User: The target is a DUF503 domain-containing protein, and the binder is an antibody Fv.

Target sequence: MYVGTIKIYLVANWVHSLKEKRMIIKSLASKVRNKFNVSIAEIGNQDLHQSIVLGIACIGSDYVYADNIIEDVLNFIEKSTDAYVSNVEKEIISL

Starting design: VH: QVQLVQSGAEVKKPGASVKVSCKASGYTFLDRAINWMRQAPGQGLEWMGWIRPADGWTTYADKFQGRVTFTLDTSISTAYMELSRLRSDDTAVYYCARRAFSDEGDIAVLAIWGQGTLVTVSS VL: DVVMTQSPLSLPVTLGQPASISCRSSQSLLDNDGDSYLHWYLQKPGQSPQLLIYLASNRVSGVPDRFSGSGSGTDFTLKISRVEAEDVGVYYCMQDFELPYTFGQGTKLEIK

Predicted starting complex, target first:
């Protein structure tokens, strides 16, 4: 069994409050959950209103399947938000 | 005042290309994606895609993939849409738009539109 | 693609009378928090579309309170309690829940 994981670092320079940031995260997370069978949450920088760190995880029967899901989620996020991706940390773990 | 001002009307022949400009003012240009829509005469609106100025990321609707290109000139806060290999059914008003937060809502929606640019394709 | 279907496509209304416009999506627009990603626009003659209602029922600041939106998931309604001359134009529903973003065909409202 393989666990696909990715941390996605987003920058939203127009955001002036944590309330605005949470609505961006809510919208992205809802769209991701609707389209993909993955777990998604904010996992860092919760007190910084212009920085978003999202963690995503999936389960696959093989490495390629898990990797494809993770890359598809990354691409979907990149095309679904005004925030831009500044860094990505991907890991596919064999269990 | 947040504003998007587009270039003037164009007349083109089939097979040519057109480049429509969208100049932004009243906000930090890098902060918001520019969406492009079109509206054929007597028809509804059709989303063409968008470009994010901060990193140049583009998303094109499948229908326009391979014919449309979104570009930027960040020094003058301007986005461009170029449509190539024009056909008569590309005759439409082309709009740029960006998202805005509502006064009481926290969900960003396409609320700020340019005035539109008529592109006429005829032989 | 999510298909957005409006009815009626033509809506002649007597001044001061109510109007109602229906929009149906081919897929649910409802998220896990109970928000429906359905928005209503008015395009007045010779103008760009203007946002009236966002997330099915929220009126944009400055939009008259005679406009109201309702519905959830796949079935949505825009109502005008008393039509005025300035309400003439084409009304569009639009979804931005799934790419590509899609619009209804439009409802042309006219004073008869």
């Amino acid at each position: 069994m393989y666990v696909g994981t990715i941390k996605i670092y987003l920058v939203a320079n127009w955001v002036h409050s944590l309330k605005e940031k949470r609505m961006i995260i809510k919208s992205l997370a809802s769209k991701v959950r609707n389209k993909f069978n993955v777990s998604i949450a904010e996992i860092g920088n919760q007190d910084l209103h212009q920085s978003i760190v999202l963690g995503i995880a999936c389960i696959g029967s093989d490495y390629v399947y898990a990797d494809n899901i993770i890359e598809d989620v990354l691409n979907f996020i990149e095309k679904s938000t005004d925030a831009y991706v500044s860094n990505v940390e991907k890991e596919i773990i064999s269990l | 005042q947040v504003q998007l001002v587009q270039s003037g009307a164009e007349v083109k022949k089939p097979g040519a290309s057109v480049k429509v400009s969208c100049k932004a003012s009243g906000y930090t240009f890098l902060d918001r994606a520019i969406n492009w829509m079109r509206q054929a005469p007597g028809q509804g609106l059709e989303w063409m895609g968008w470009i994010r100025p901060a990193d140049g990321w583009t998303t094109y609707a499948d229908k326009f993939q391979g014919r449309v290109t979104f570009t930027l000139d960040t020094s003058i806060s301007t986005a461009y849409m170029e449509l190539s290999r024009l056909r008569s059914d590309d005759t439409a008003v082309y709009y740029c738009a960006r998202r805005a937060f509502s006064d009481e809502g926290d969900i960003a929606v396409l609320a700020i539109w340019g005035q539109g640019t008529l592109v006429t394709v005829s032989s | 693609d999510v298909v957005m279907t409006q009815s009626p496509l033509s809506l002649p209304v007597t001044l001061g009378q109510p109007a109602s416009i229906s929009c149906r999506s081919s897929q649910s627009l409802l998220d896990n928090d109970g928000d429906s990603y359905l928005h209503w626009y008015l395009q007045k003659p010779g103008q760009s579309p203007q946002l009236l209602i966002y997330l099915a029922s929220n009126r944009v600041s400055g939009v008259p309170d005679r406009f109201s939106g309702s519905g959830s998931g796949t079935d949505f309604t825009l109502k005008i309690s008393r039509v005025e001359a300035e309400d003439v134009g084409v009304y569009y529903c639009m979804q931005d829940f799934e790419l590509p973003y899609t619009f209804g065909q439009g409802t042309k409202l006219e004073i008869k």

Where does the Fv sit?

Model: It covers helical stretches of the target around Lys19 to Asn34 and Asn75 to Ser80, loops carrying Trp14 and Asp82, and a strand at Tyr84. Numbering is sequential along each chain, not by an antibody scheme. All structures and binding outcomes here are computed predictions, not measurements.

User: Is VH R32V with VL F97N expected to increase affinity?

Model: No, a large decrease is expected, so the starting design stays. VH Arg32 rests against target Trp14, and VL Phe97 against target Lys31 and Asn34. The variant cannot be placed reliably. Smaller side chains may give up packing at both spots, but their effects cannot be separated.

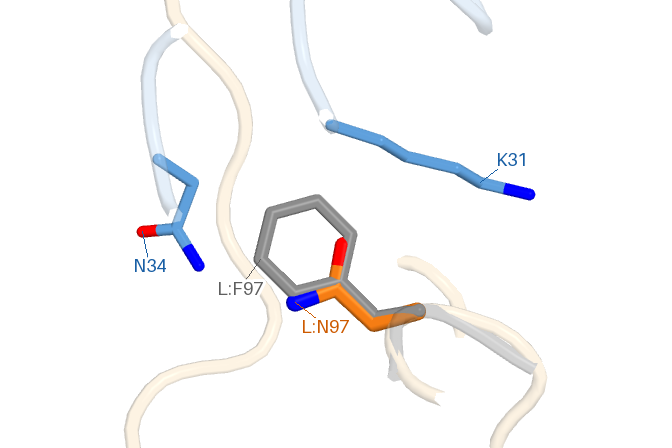
VL F97N is overlaid on the earlier pose near target Lys31 and Asn34, with the old side chain gray, the new one orange and target residues blue. These views use one predicted model apiece and draw its polar contacts as dashes; the description keeps to bonds found in a majority of the models.

User: Would VH W50N bind less well than the starting design?

Model: No, it is predicted to bind better, and becomes the best design so far. VH Trp50 lies against target Lys79 and Thr81 and hydrogen-bonds to the Lys79 backbone, whereas asparagine only grazes Lys79. Elsewhere, VH Arg52 gains a salt bridge to target Glu78, and VL Glu98 a hydrogen bond to target Asn34. These may outweigh the lost contacts, although VH Asp55 also comes near the similarly charged Glu78.

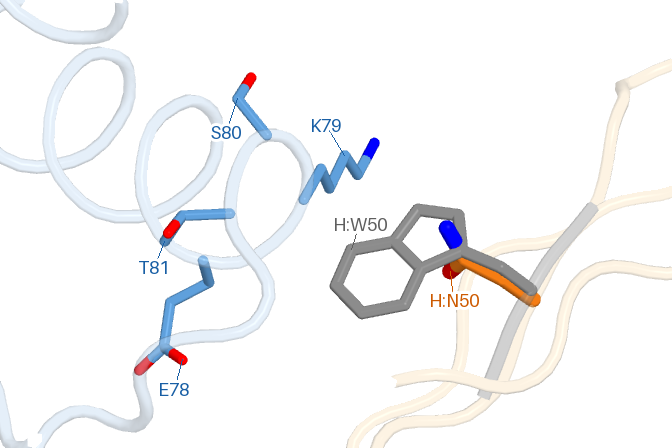
VH W50N is shown with target Glu78, Lys79, Ser80 and Thr81.

User: How would binding shift with VH D31M and VL Y37N?

Model: It is predicted to weaken sharply, so neither is kept. VH Asp31 sits against target Asn13 and Trp14, and VL Tyr37 against target Ser27 and Lys31. No dependable structure emerges for the variant, and either substitution could be responsible.

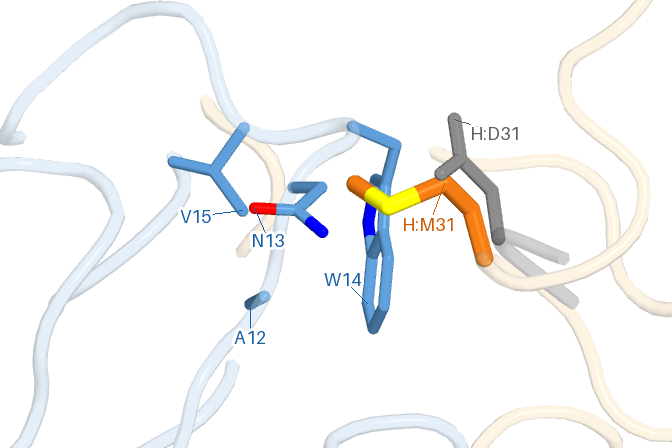
VH D31M is overlaid on the earlier pose near target Asn13, Trp14 and Val15.

User: How does VH D103E with VL D96E compare with the best design so far?

Model: Its predicted affinity falls far short, and the pair is dropped. VH Asp103 only brushes target Glu20, while VL Asp96 makes a backbone hydrogen bond with target Lys31. Both substitutions keep the charge and add a methylene, so length may matter, but the variant's placement is too uncertain to show how.

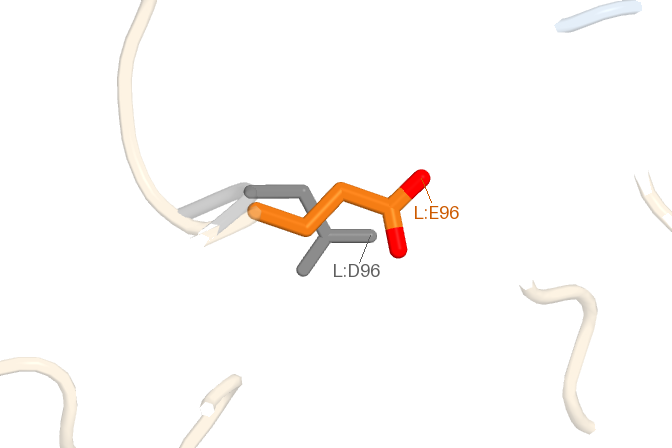
VL D96E is overlaid on the earlier pose, with no target residue close enough to draw.

User: Are VH W57K and VH A108L expected to raise affinity?

Model: No, a steep decrease is expected, and the design stays as it is. VH Trp57 leans on target Glu78, while VH Ala108 has no consistent target contact. Losing the broad indole ring could be costly, but this round gives no trustworthy pose and does not isolate it.

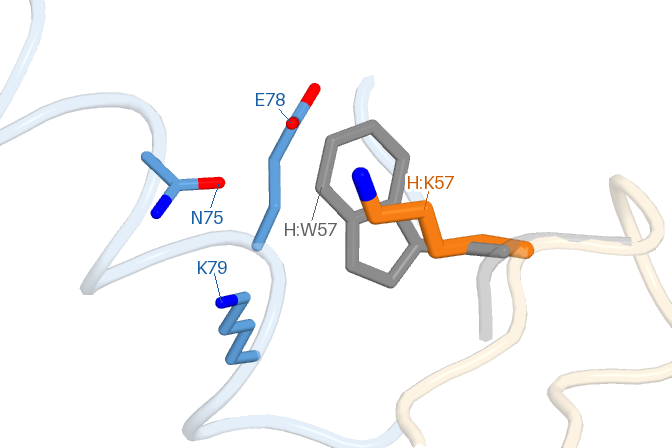
VH W57K is shown with target Asn75, Glu78 and Lys79.

User: Would VH R32L with VH A108L bind less well?

Model: No, it is modelled to bind better, and both carry forward. At this stage VH Arg32 touches target Trp14 and forms a salt bridge with target Asp82. VH Leu32 contacts both, and VH Leu108 also reaches Trp14. VH Arg99 now pairs with Asp82, VH Arg52 gains contact with target Ala83, and VL Phe97 with target Ser30, though VL Glu98 loses a salt bridge to target Lys35. The leucines plausibly give Trp14 a more hydrophobic surround while Asp82 still has a charged partner.

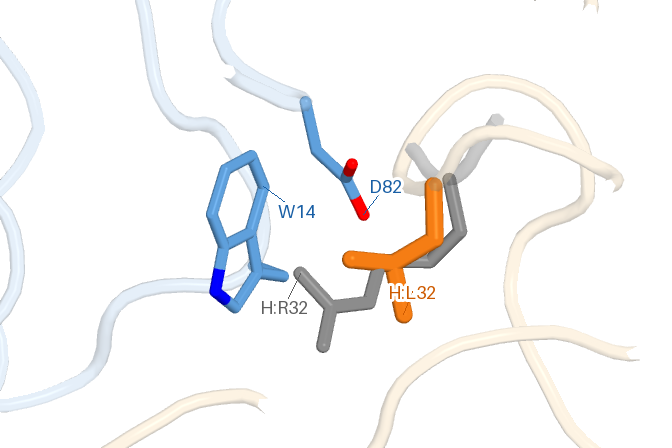
VH R32L is shown with target Trp14 and Asp82.

User: How would binding respond to VH N50W?

Model: It is predicted to stay about the same, so VH Asn50 remains. Tryptophan recovers its hydrogen bond to the target Lys79 backbone and lies along Lys79 to Asp82. However, target Glu78 loses its salt bridge to VH Arg52, along with its unfavorable closeness to VH Asp55. This looks like a trade whose balance depends on the surrounding residues, since asparagine is favored in the starting background.

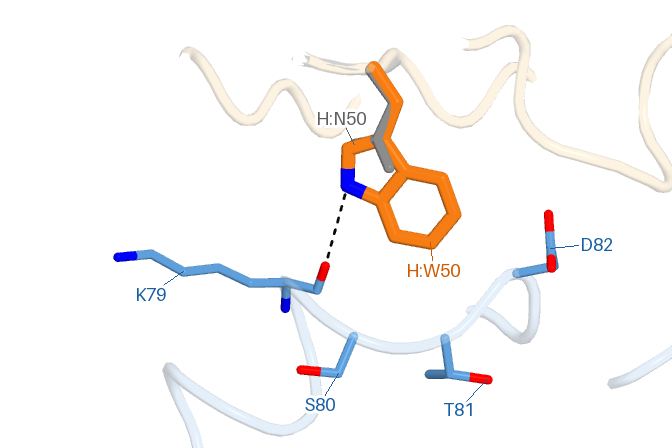
VH N50W is shown with target Lys79, Ser80, Thr81 and Asp82.

User: I would like to know how VH D31H with VH D106W compares.

Model: It falls short in predicted affinity and is set aside. VH His31 touches target Asn13 and Trp14, as the aspartate does. VH Trp106 keeps contact with target Met23 but loses the salt bridge that Asp106 makes with target Lys19. That lost charge pair is a plausible cause, though the histidine may contribute.

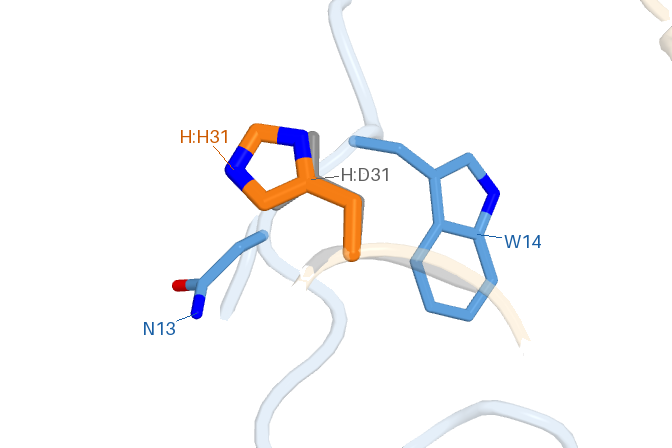
VH D31H is shown with target Asn13 and Trp14.

User: Is VH D31K alone expected to increase affinity?

Model: No, a large decrease is expected, so VH Asp31 stays. The aspartate fits against target Asn13 and Trp14, while the lysine variant has no reliable placement. Together with the methionine and histidine rounds, this suggests a preference for a short, acidic side chain, although the contacts do not explain why.

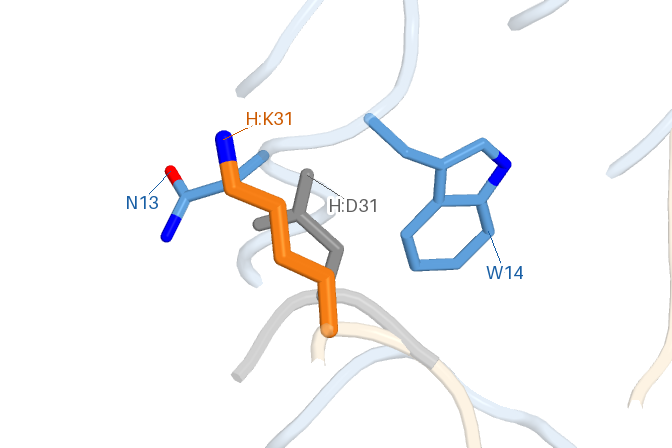
VH D31K is overlaid on the earlier pose near target Asn13 and Trp14.

User: Would VH L32Y bind less well than the best design so far?

Model: Yes, far less well in the prediction, so leucine is retained. Tyrosine keeps the contact with target Trp14 but loses Asp82. VH Arg52 also loses its salt bridge to target Glu78, its hydrogen bond to the Thr81 backbone and its contact with Ala83. New VL contacts with target Ser30, Arg33 and Asn34 do not compensate. The larger ring may nudge the Fv out of position.

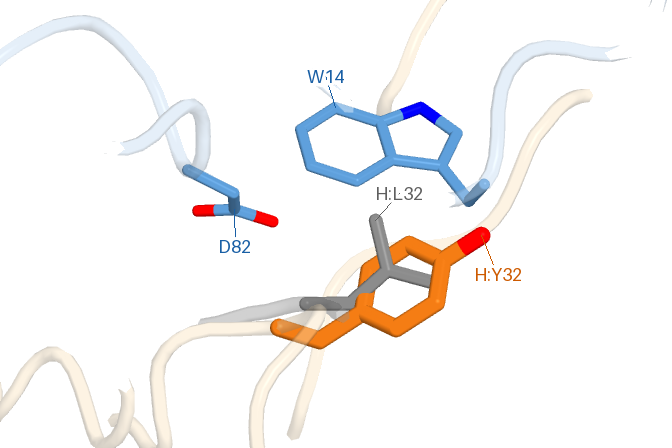
VH L32Y is shown with target Trp14 and Asp82.

User: How would binding shift with VH E104D and VH I107Y?

Model: It is predicted to strengthen, and both join the best design so far. VH Asp104 keeps the backbone hydrogen bond that glutamate makes with target Lys19. VH Ile107 hardly reaches target Ser27, whereas tyrosine settles against it and hydrogen-bonds to target Lys31. A longer side chain with a polar tip seems suited to this polar helix face, but neither substitution is tried alone.

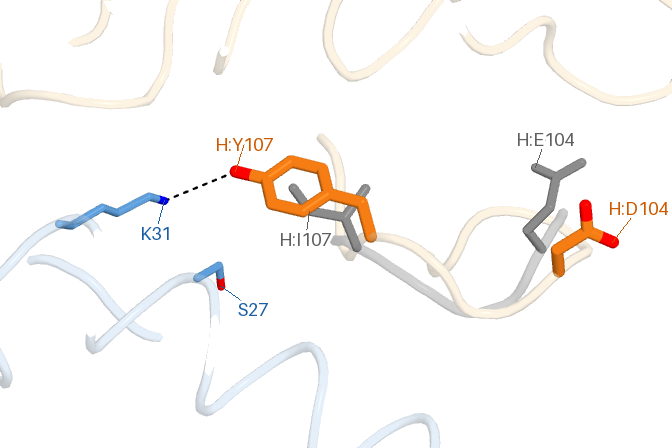
VH I107Y and VH E104D are shown with target Ser27 and Lys31.

User: How does VH W57K on its own compare?

Model: Its computed affinity falls far short, so VH Trp57 stays. Lysine replaces the ring's packing against target Glu78 with a salt bridge. Meanwhile, VH Arg52 loses its links to target Thr81 and Ala83, and VH Thr59 leaves target Lys79, although VL gains contacts with target Ser27, Arg33 and Asn34. The flat ring probably supports the neighboring contacts in a way that a flexible charged chain cannot.

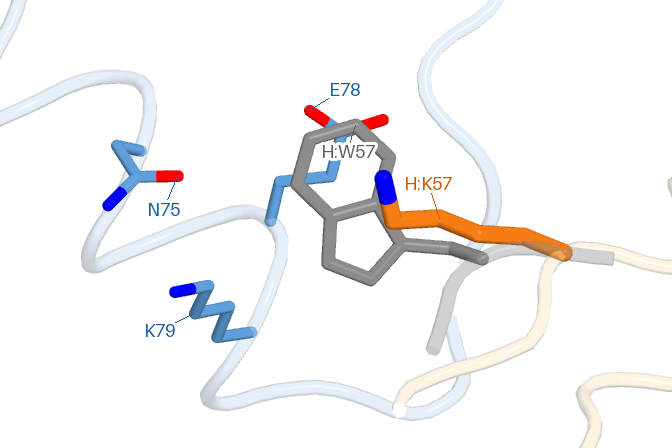
VH W57K is shown beside target Asn75, Glu78 and Lys79.

User: Is VL E98H expected to increase affinity?

Model: Yes, an increase is expected, and it is kept. VL Glu98 hydrogen-bonds to target Asn34, which histidine only skims, but neighboring VL Leu99 gains contact with target Phe76. That hydrophobic packing may be worth more than a hydrogen bond for which water can compete.

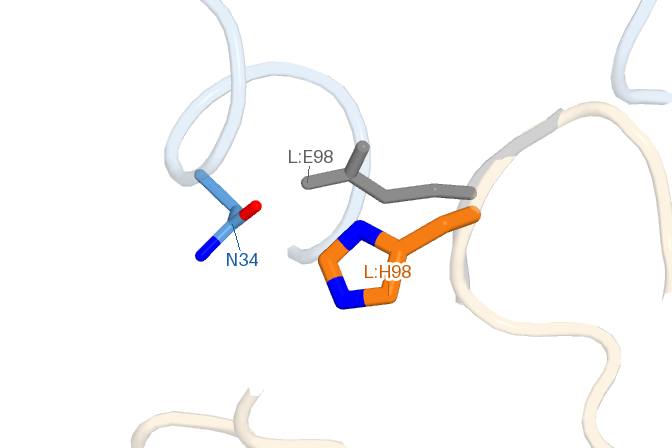
VL E98H is shown with target Asn34.

User: Would VH R52H bind less well?

Model: Yes, it is predicted to bind much less well, so arginine stays. VH Arg52 hydrogen-bonds to the backbones of target Glu78 and Thr81, forms a salt bridge with Glu78, and lies along Asp82, Ala83 and Tyr84. The variant yields no convincing pose. Histidine, shorter and mostly neutral, probably cannot span that network.

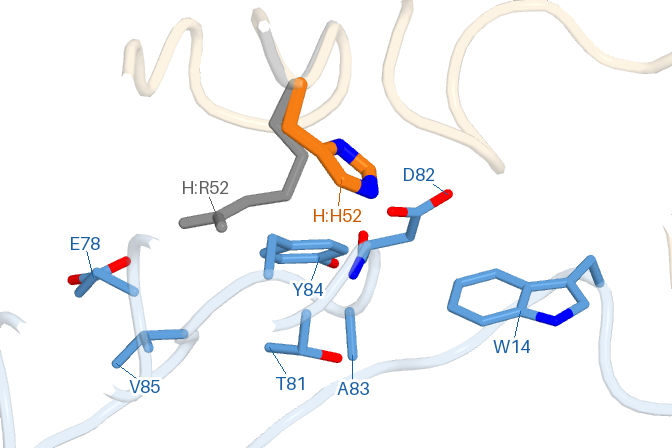
VH R52H is overlaid on the earlier pose near target Glu78, Thr81, Asp82, Ala83 and Tyr84.

User: How would binding shift if the current design took on VH L32Y?

Model: It is again predicted to weaken greatly, and VH Leu32 remains. Tyrosine touches target Trp14 but loses Asp82, this time without the wider contact changes. A poor local fit is therefore a likelier common cause than movement of the whole Fv.

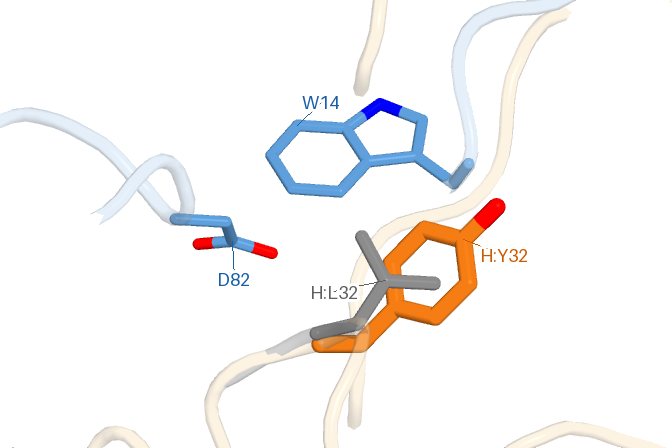
VH L32Y is shown beside target Trp14 and Asp82.

User: How does VH R52L with VL D96F compare with the best design so far?

Model: It falls far below it in predicted affinity, and neither is kept. Leucine cannot make VH Arg52's polar bonds to target Glu78 and Thr81, and phenylalanine adds bulk where VL Asp96 has a backbone hydrogen bond with target Lys31. The variant's contacts remain unresolved. Losing the arginine may be enough, given VH R52H.

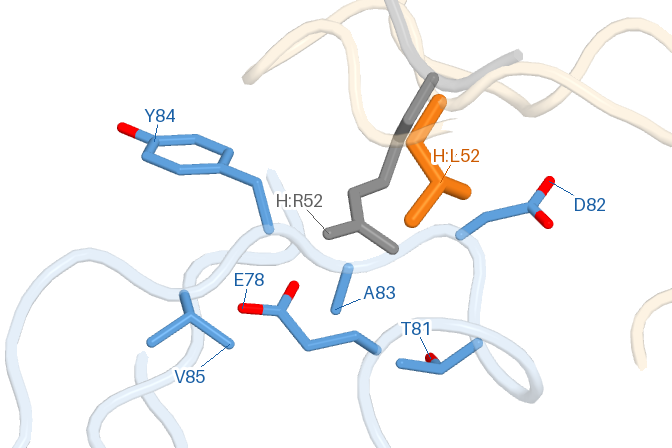
VH R52L is overlaid on the earlier pose near target Glu78, Thr81, Asp82, Ala83 and Tyr84.

User: Which design ranks highest overall?

Model: The one carrying VH R32L, W50N, E104D, I107Y and A108L with VL E98H. It is predicted to bind far better than the start, with a confidently modelled interface.

Final design: VH: QVQLVQSGAEVKKPGASVKVSCKASGYTFLDLAINWMRQAPGQGLEWMGNIRPADGWTTYADKFQGRVTFTLDTSISTAYMELSRLRSDDTAVYYCARRAFSDDGDYLVLAIWGQGTLVTVSS VL: DVVMTQSPLSLPVTLGQPASISCRSSQSLLDNDGDSYLHWYLQKPGQSPQLLIYLASNRVSGVPDRFSGSGSGTDFTLKISRVEAEDVGVYYCMQDFHLPYTFGQGTKLEIK

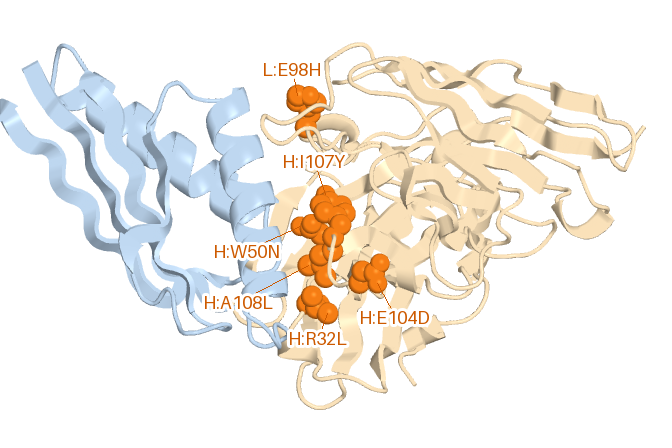
The whole final complex is shown with the target pale blue, the binder pale orange and side chains that differ from the start as orange spheres.

User: What does this target want from a binder?

Model: The predictions favor arginine at VH 52, reaching along target Glu78 to Tyr84, with tryptophan at VH 57 against Glu78. Around target Trp14, they favor aspartate at VH 31 and the leucine pair at VH 32 and 108, alongside VH Phe101. VH Arg99 supplies the charge partner for target Asp82.

Acidic side chains meet two target lysines: VH Asp106 pairs with Lys19, and VL Asp31, Asp33 and Asp35 with Lys26, though that VL cluster is never varied. The aromatic VL Tyr37 and Phe97 lie against target Lys31. Histidine is favored at VL 98, as is VH Asp104 together with Tyr107, although the tyrosine's contacts are not evident in the final model. VH 50 accepts asparagine or, depending on background, tryptophan.

The predictions argue against lysine at VH 31 or 57, tyrosine at VH 32, and replacing VH Arg52. Changes at VH 103 and 106 and VL 37, 96 and 97 fare poorly too, but are seen only in pairs. A new salt bridge or extra packing is no assurance of better predicted binding when it disturbs the network around VH Arg52.